# Side-chain swaps in a minibinder against a bacterial anti-sigma factor antagonist

The target is a bacterial anti-sigma factor antagonist.

Target sequence: MQQITTGDFQVIDNCLMIRLPEEIDHHGAGIICENADKYLLREDVGNVVFDFENTRFMDSSGIGLIMGRYRKISCFGGRVYAIHVDRQIQKIFRLSGLNKIVEVLES

Starting binder: DEIERAIAALRDGDEEEYEAVFDFFYDRFDELEGDPDDDAFYALFDEYAPIFDEIIRVALERDQ

Folding the sequences together gives this model.
Amino acid sequence: MQQITTGDFQVIDNCLMIRLPEEIDHHGAGIICENADKYLLREDVGNVVFDFENTRFMDSSGIGLIMGRYRKISCFGGRVYAIHVDRQIQKIFRLSGLNKIVEVLES
Amino acid sequence: DEIERAIAALRDGDEEEYEAVFDFFYDRFDELEGDPDDDAFYALFDEYAPIFDEIIRVALERDQ
């Protein structure tokens, strides 16, 4: 059994890959933001990919996490992507307008 | 009050009516472009938090 409570971070090429946890709540979102920001300050990171493979739930702080990181990377012309987005998460994206700023890629 | 109207429209499934409030949110969101300061963004986000909370609620409930 592995602990997956605060996400997993990996830089591949110029993309920061963030594997999100099973549930994203206010506490976890804050930790994810702090960790992501360490990478976003580096010049060799130009894009962010949020990986929802393990995610079954997020509250509104998850929306804020994504929007906030989009703002930071877009200052450098970077893009935000999402992968493994199931139907429930996709509906959240649509209702919140996240689909306007995050490019959802096929699984 | 406009936030409350948007929440009611969201609950009714009237997506077009609530989008006007979100156009206003995204206009302000775009005004923060070029400023990486999280404090300014989260102040704006928290002002609209009731709508975002309701979006989560609606997304979890609609298939029932």

All structures and binding effects below come from prediction, and none has been measured.

## 1. Binder positions 22 and 60

The first variant has methionine in place of Phe22, which rests on target Ser96, and alanine in place of Leu60, which packs against target Phe57. The result is a predicted gain, making this variant the incumbent, the design on which further swaps are made. Met22 keeps the Ser96 contact, while Ala60 only grazes target Gln88. Flexible methionine may fit more easily, but neither swap can be credited alone.

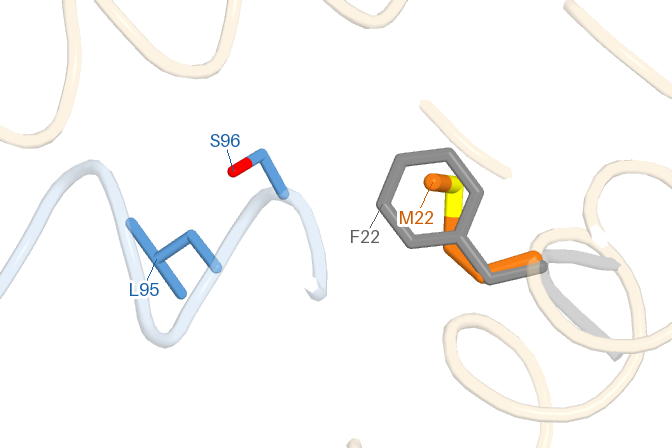
Methionine in place of Phe22 near target Leu95 and Ser96, with the old side chain gray, the new one orange and target residues blue. The close-ups each come from a single predicted structure, whose polar contacts are dashed; only those that persist from model to model count as bonds in the text.

## 2. Binder positions 41 and 55

Two swaps alter the third helix: leucine in place of Phe41, which covers target Gly64, Met67, Gly68 and Arg71, and lysine in place of Ile55, which meets target Ile92, Leu95 and Ser96. Computed binding goes down sharply. Leu41 retains only Gly68, and Lys55 only Leu95. Reduced coverage and a charge beside a nonpolar patch probably both contribute.

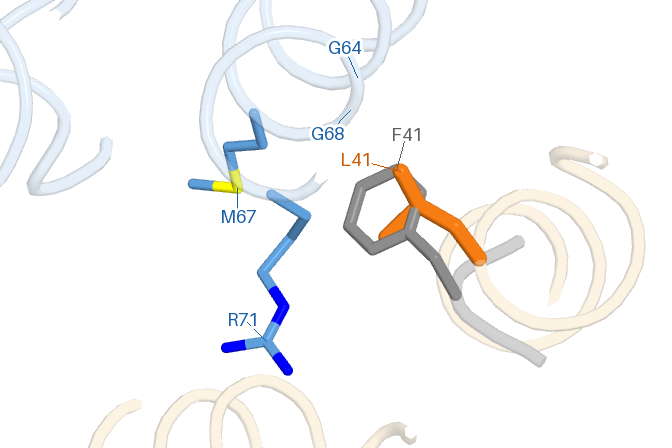
Leucine in place of Phe41, with target Gly64, Met67, Gly68 and Arg71.

## 3. Binder positions 32 and 52

This variant carries phenylalanine in place of Leu32, which skims target Arg71, and glycine in place of Phe52, which lies against target Ile63, Met67 and Ser96. A large predicted loss follows. Phe32 hydrogen-bonds to Arg71 through its backbone, but Gly52 hardly reaches the target. Glycine likely leaves a cavity and may also weaken the helix.

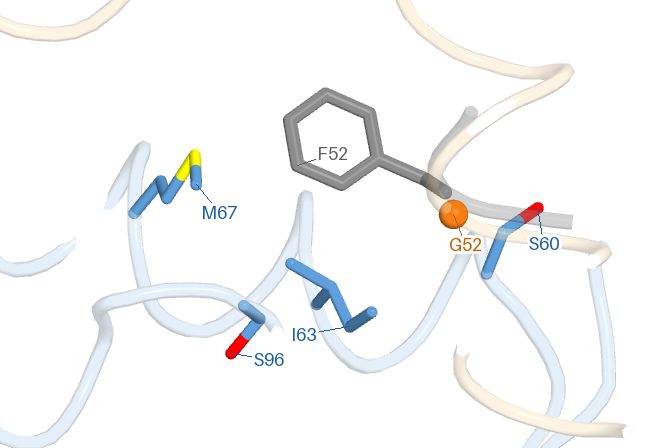
Glycine in place of Phe52, with target Ser60, Ile63, Met67 and Ser96.

## 4. Binder positions 22 and 55

Here the binder has tryptophan in place of Met22, which contacts target Ser96, and tyrosine in place of Ile55, which contacts target Ile92, Leu95 and Ser96. The pair is predicted to be very harmful. Trp22 adds a hydrogen bond to the Leu95 backbone, but Tyr55 loses Ile92, and binder Tyr26 stops packing against Ser96. The bulky rings may crowd this stretch of the target.

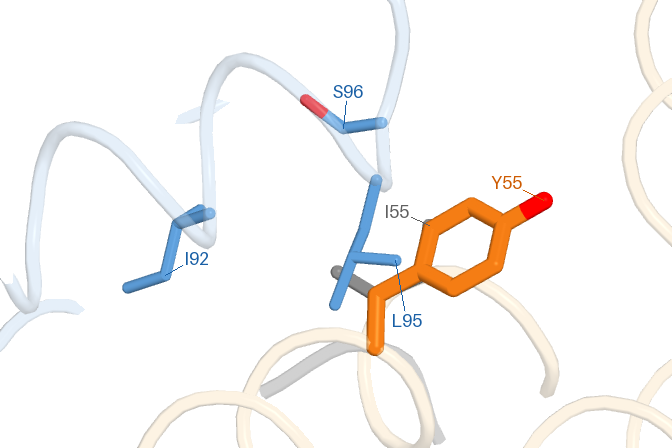
Tyrosine in place of Ile55, with target Ile92, Leu95 and Ser96.

## 5. Binder positions 18, 26 and 62

The swaps are threonine in place of Tyr18, tryptophan in place of Tyr26 and glutamine in place of Arg62. Tyr18 hydrogen-bonds to the target's Leu95 backbone, and Arg62 has no lasting contact. Tyr26 touches target Met67, Ser96 and Gly97 and hydrogen-bonds to the Ser96 backbone.

Predicted binding is improved, and this variant becomes the incumbent. Trp26 preserves that hydrogen bond and extends to target Leu98, Lys100 and Ile101. Gln62 packs against and hydrogen-bonds to target Lys91, while Thr18 only brushes Leu95. Binder Glu15 regains a starting salt bridge to target Arg94. The broader ring and the removal of a positive charge near Lys91 are both plausible causes.

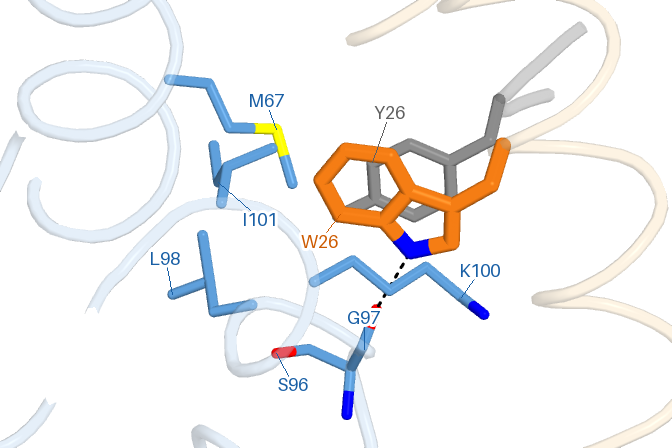
Tryptophan in place of Tyr26, with target Met67, Ser96, Gly97, Leu98, Lys100 and Ile101.

## 6. Binder positions 15 and 36

Aspartate in place of Glu15, which pairs with target Arg94 and touches Leu95, comes with glutamate in place of Pro36, a loop residue without a persistent contact. Computed binding goes down. Asp15 keeps both interactions and Glu36 makes none, so the contacts do not explain the result. Losing proline might loosen the loop.

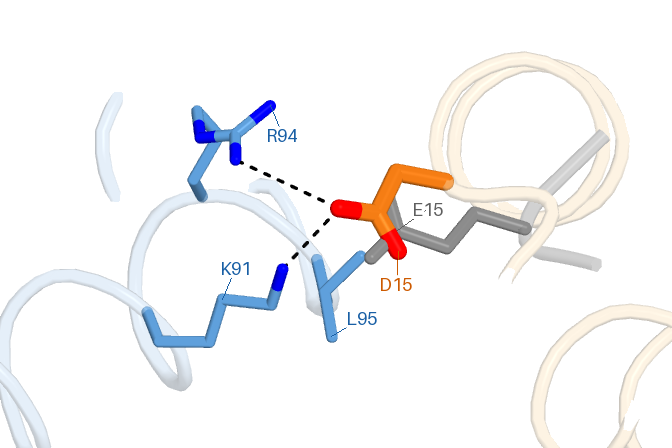
Aspartate in place of Glu15, with target Lys91, Arg94 and Leu95.

## 7. Binder positions 15, 33 and 49

Aspartate in place of Glu15, the partner of target Arg94, now accompanies leucine in place of Glu33 and arginine in place of Ala49, neither previously in steady contact. Predicted binding is essentially unchanged, and the incumbent stays. Asp15 holds the salt bridge, Leu33 meets target Tyr70 and Arg71, and Arg49 hydrogen-bonds to target Ser60. This points toward the proline swap as the cost in variant 6, although the new contacts could mask a penalty from aspartate.

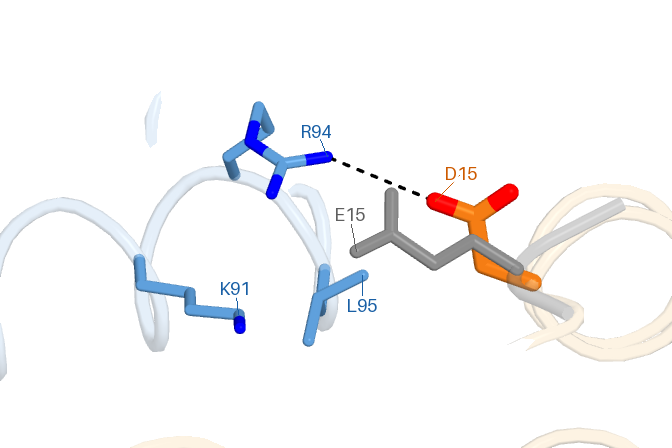
Aspartate in place of Glu15, alongside target Lys91, Arg94 and Leu95.

## 8. Binder positions 22, 25 and 60

This variant has glutamate in place of Met22, tyrosine in place of Phe25 and glutamate in place of Ala60. The old residues touch target Ser96, Met67 and, lightly, Gln88, respectively. The predicted loss is large. Glu22 remains against Ser96, Tyr25 trades Met67 for a hydrogen bond to the Ser96 backbone, and Glu60 reaches target Phe57. Shielding polar groups from water probably costs more than the new bond returns.

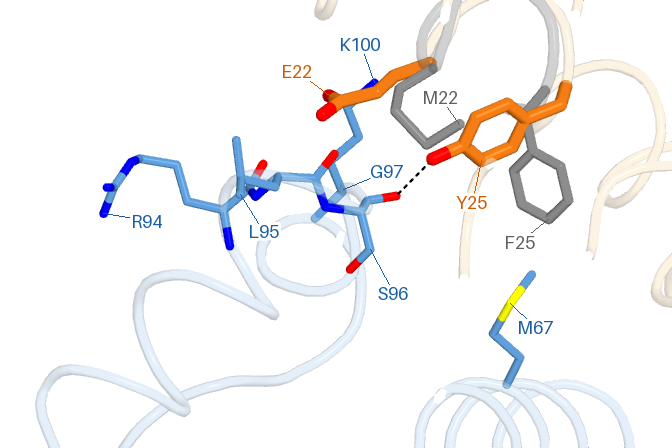
Glutamate in place of Met22 and tyrosine in place of Phe25, with target Met67, Arg94, Leu95, Ser96, Gly97 and Lys100.

## 9. Binder positions 37, 53 and 58

The binder receives arginine in place of Asp37, serine in place of Asp53 and tyrosine in place of Val58. Asp53 hydrogen-bonds to target Ser60, while Asp37 and Val58 graze target Arg71 and Lys91, respectively. Together the swaps are predicted to be harmless but bring no gain, so they are not kept. Arg37 forms a backbone hydrogen bond to Arg71, and Tyr58 packs against Lys91 and Leu95. The hydrogen bonds from binder positions 53 and 62 disappear, so the changes may cancel.

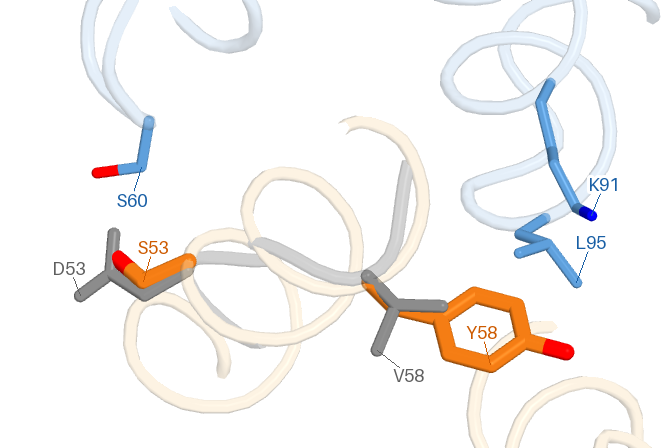
Tyrosine in place of Val58 and serine in place of Asp53, with target Ser60, Lys91 and Leu95.

## 10. Binder positions 15, 41 and 53

Next come histidine in place of Glu15, tyrosine in place of Phe41 and glutamate in place of Asp53. Glu15 pairs with target Arg94, Phe41 now lies on target Met67 and Arg71, and Asp53 bonds to target Ser60. Predicted binding is reduced. Tyr41 hydrogen-bonds to the backbone of target Gly64 and Gly68 but leaves Arg71, and the Arg94 and Ser60 bonds are lost. The hydroxyl's new bonds apparently fail to compensate.

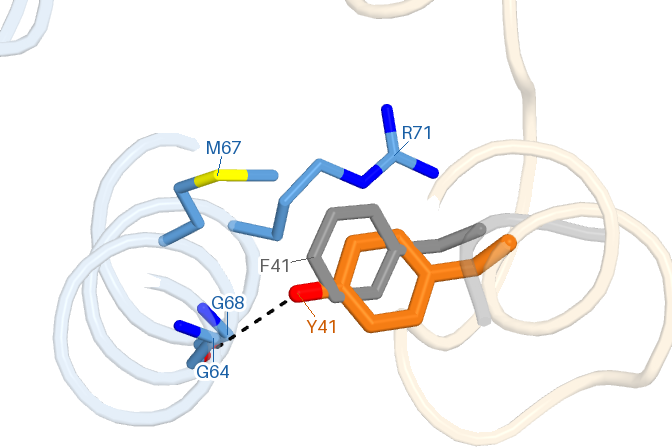
Tyrosine in place of Phe41, with target Gly64, Met67, Gly68 and Arg71.

## 11. Binder positions 10, 15 and 41

The swaps are lysine in place of Leu10, arginine in place of Glu15 and histidine in place of Phe41. Leu10 brushes target Leu95, Glu15 pairs with target Arg94, and Phe41 covers target Met67 and Arg71. Computed binding goes down steeply. Lys10 and Arg15 find no stable partner, and His41 exchanges its packing for a hydrogen bond to Arg71. Repulsion from Arg94 and lost nonpolar contact are likely contributors.

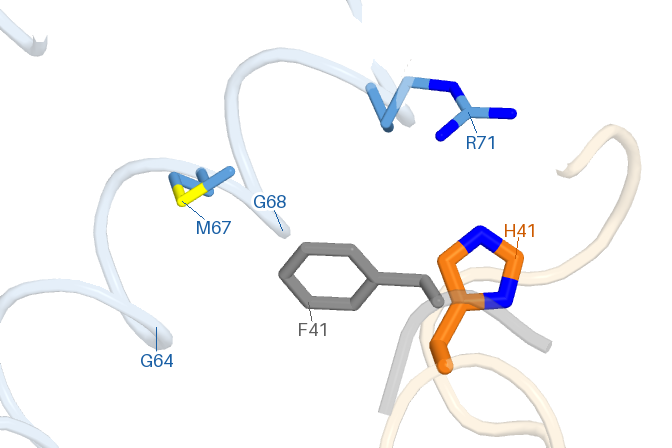
Histidine in place of Phe41, with target Gly64, Met67, Gly68 and Arg71.

## 12. Binder positions 41, 45 and 52

This variant has alanine in place of Phe41, valine in place of Phe45 and serine in place of Phe52. All three rings touch target Met67. Phe41 also meets Arg71, Phe45 meets Ser60, Ile63 and Gly64, and Phe52 meets Ile63 and Ser96. The combination is predicted to be severely harmful. Ala41 loses contact, Val45 skims Ser60 and Gly64, and Ser52 packs only against Ser60. The smaller side chains presumably leave the target helix poorly covered.

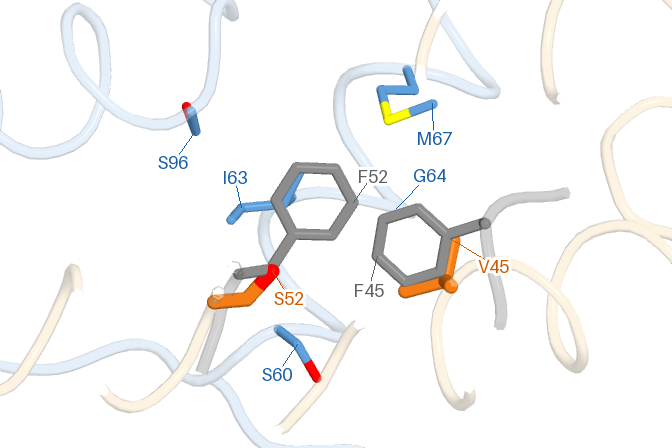
Valine in place of Phe45 and serine in place of Phe52, with target Ser60, Ile63, Gly64, Met67 and Ser96.

## 13. Binder positions 45, 52 and 63

Isoleucine in place of Phe45 and glycine in place of Phe52 alter residues that share target Ile63 and Met67. They accompany leucine in place of Asp63, which grazes target Arg87 and Gln88. The outcome is a large predicted loss. Ile45 keeps only Met67, Gly52 scarcely touches the target, and Leu63 has no regular partner. As in variant 3, a gap at position 52 is a likely cause.

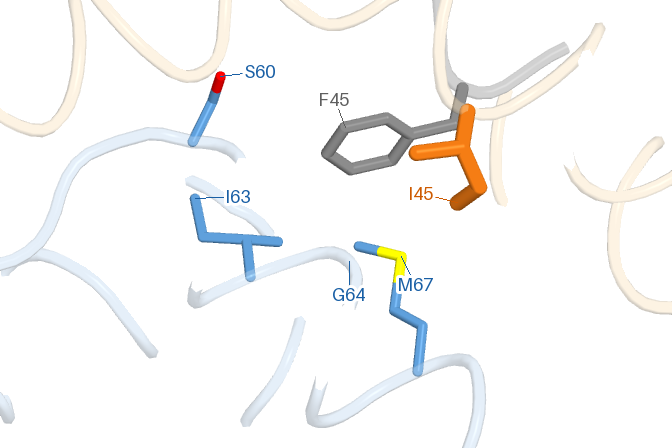
Isoleucine in place of Phe45, with target Ser60, Ile63, Gly64 and Met67.

## 14. Binder positions 41, 52 and 60

Here the binder carries leucine in place of both Phe41 and Phe52, which flank target Met67, and glycine in place of Ala60, which lightly touches target Gln88. Predicted binding is reduced. Leu41 keeps target Arg71, Leu52 keeps target Ile63, and Gly60 still grazes Gln88, but neither leucine reaches Met67. Nonpolar character alone seems unable to replace a ring's breadth.

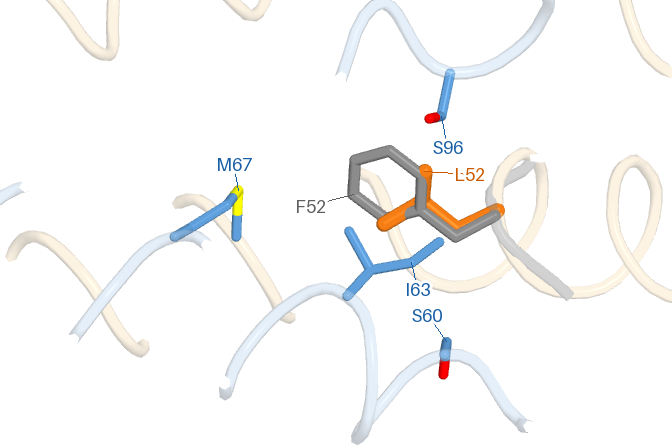
Leucine in place of Phe52, with target Ser60, Ile63, Met67 and Ser96.

## 15. Binder positions 29, 32 and 45

The swaps are alanine in place of Phe29, glutamate in place of Leu32 and asparagine in place of Phe45. Phe29 packs against target Met67, Tyr70 and Arg71, Leu32 bonds to Arg71 through its backbone, and Phe45 spans target Ser60, Ile63, Gly64 and Met67. Computed binding goes down substantially. Ala29 and Glu32 make backbone hydrogen bonds to Arg71, but Asn45 only brushes Met67. The missing aromatic packing probably dominates.

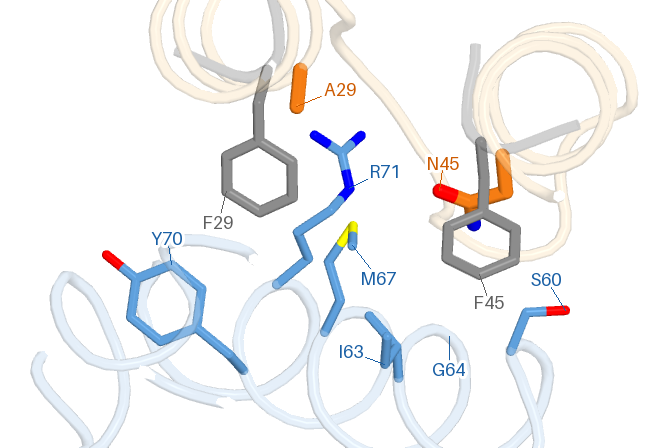
Asparagine in place of Phe45 and alanine in place of Phe29, with target Ser60, Ile63, Gly64, Met67, Tyr70 and Arg71.

## 16. Binder positions 33 and 51

Leucine in place of Glu33 is paired with valine in place of Ile51, and neither original residue has a lasting target contact. Predicted binding is about the same, so the incumbent stands. Leu33 again meets target Tyr70 and Arg71, while Val51 makes no steady contact. Extra packing from this loop appears to add little.

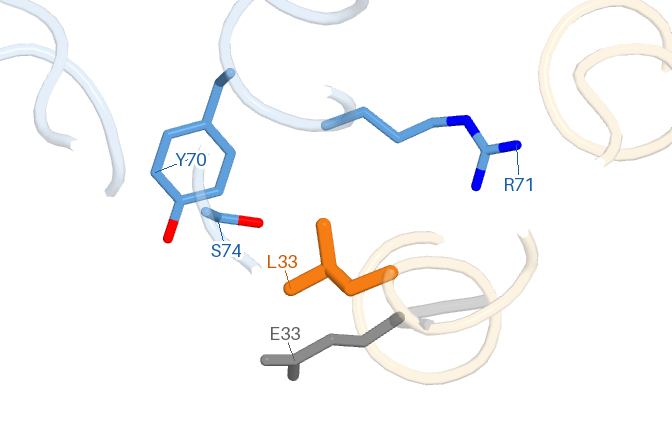
Leucine in place of Glu33, with target Tyr70, Arg71 and Ser74.

## The best design and what the predictions favor

The best design is variant 5, which carries Thr18, Met22, Trp26, Ala60 and Gln62. Its interface is modelled with confidence, and it shows a large predicted gain over the start.

Final binder: DEIERAIAALRDGDEEETEAVMDFFWDRFDELEGDPDDDAFYALFDEYAPIFDEIIRVAAEQDQ

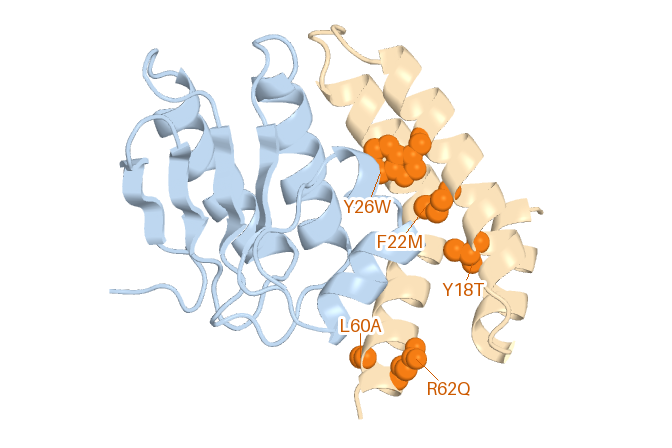
The final complex, with the target pale blue, the binder pale orange and side chains that differ from the start as orange spheres.

The predictions favor broad aromatic coverage of the target helix from Ser60 to Arg71, centered on Met67. Binder phenylalanines 25, 29, 41, 45 and 52 supply it. Every variant replacing one of them fares worse, though always with other swaps present.

Around target Ile92 to Ile101, the favored binder has flexible methionine at 22, tryptophan at 26 and compact, nonpolar isoleucine at 55, with Ile56 also packing against Ile92. Polar contacts surround this core: binder Glu15 pairs with target Arg94, Asp38 with target Arg71 and Lys72, and Gln62 with target Lys91. An acidic residue appears to suit position 15, while positions 33 and 53 seem more tolerant.

The predictions argue against shrinking the core rings, putting charge or more bulk at 22 and 55, and giving up nonpolar packing for an extra hydrogen bond.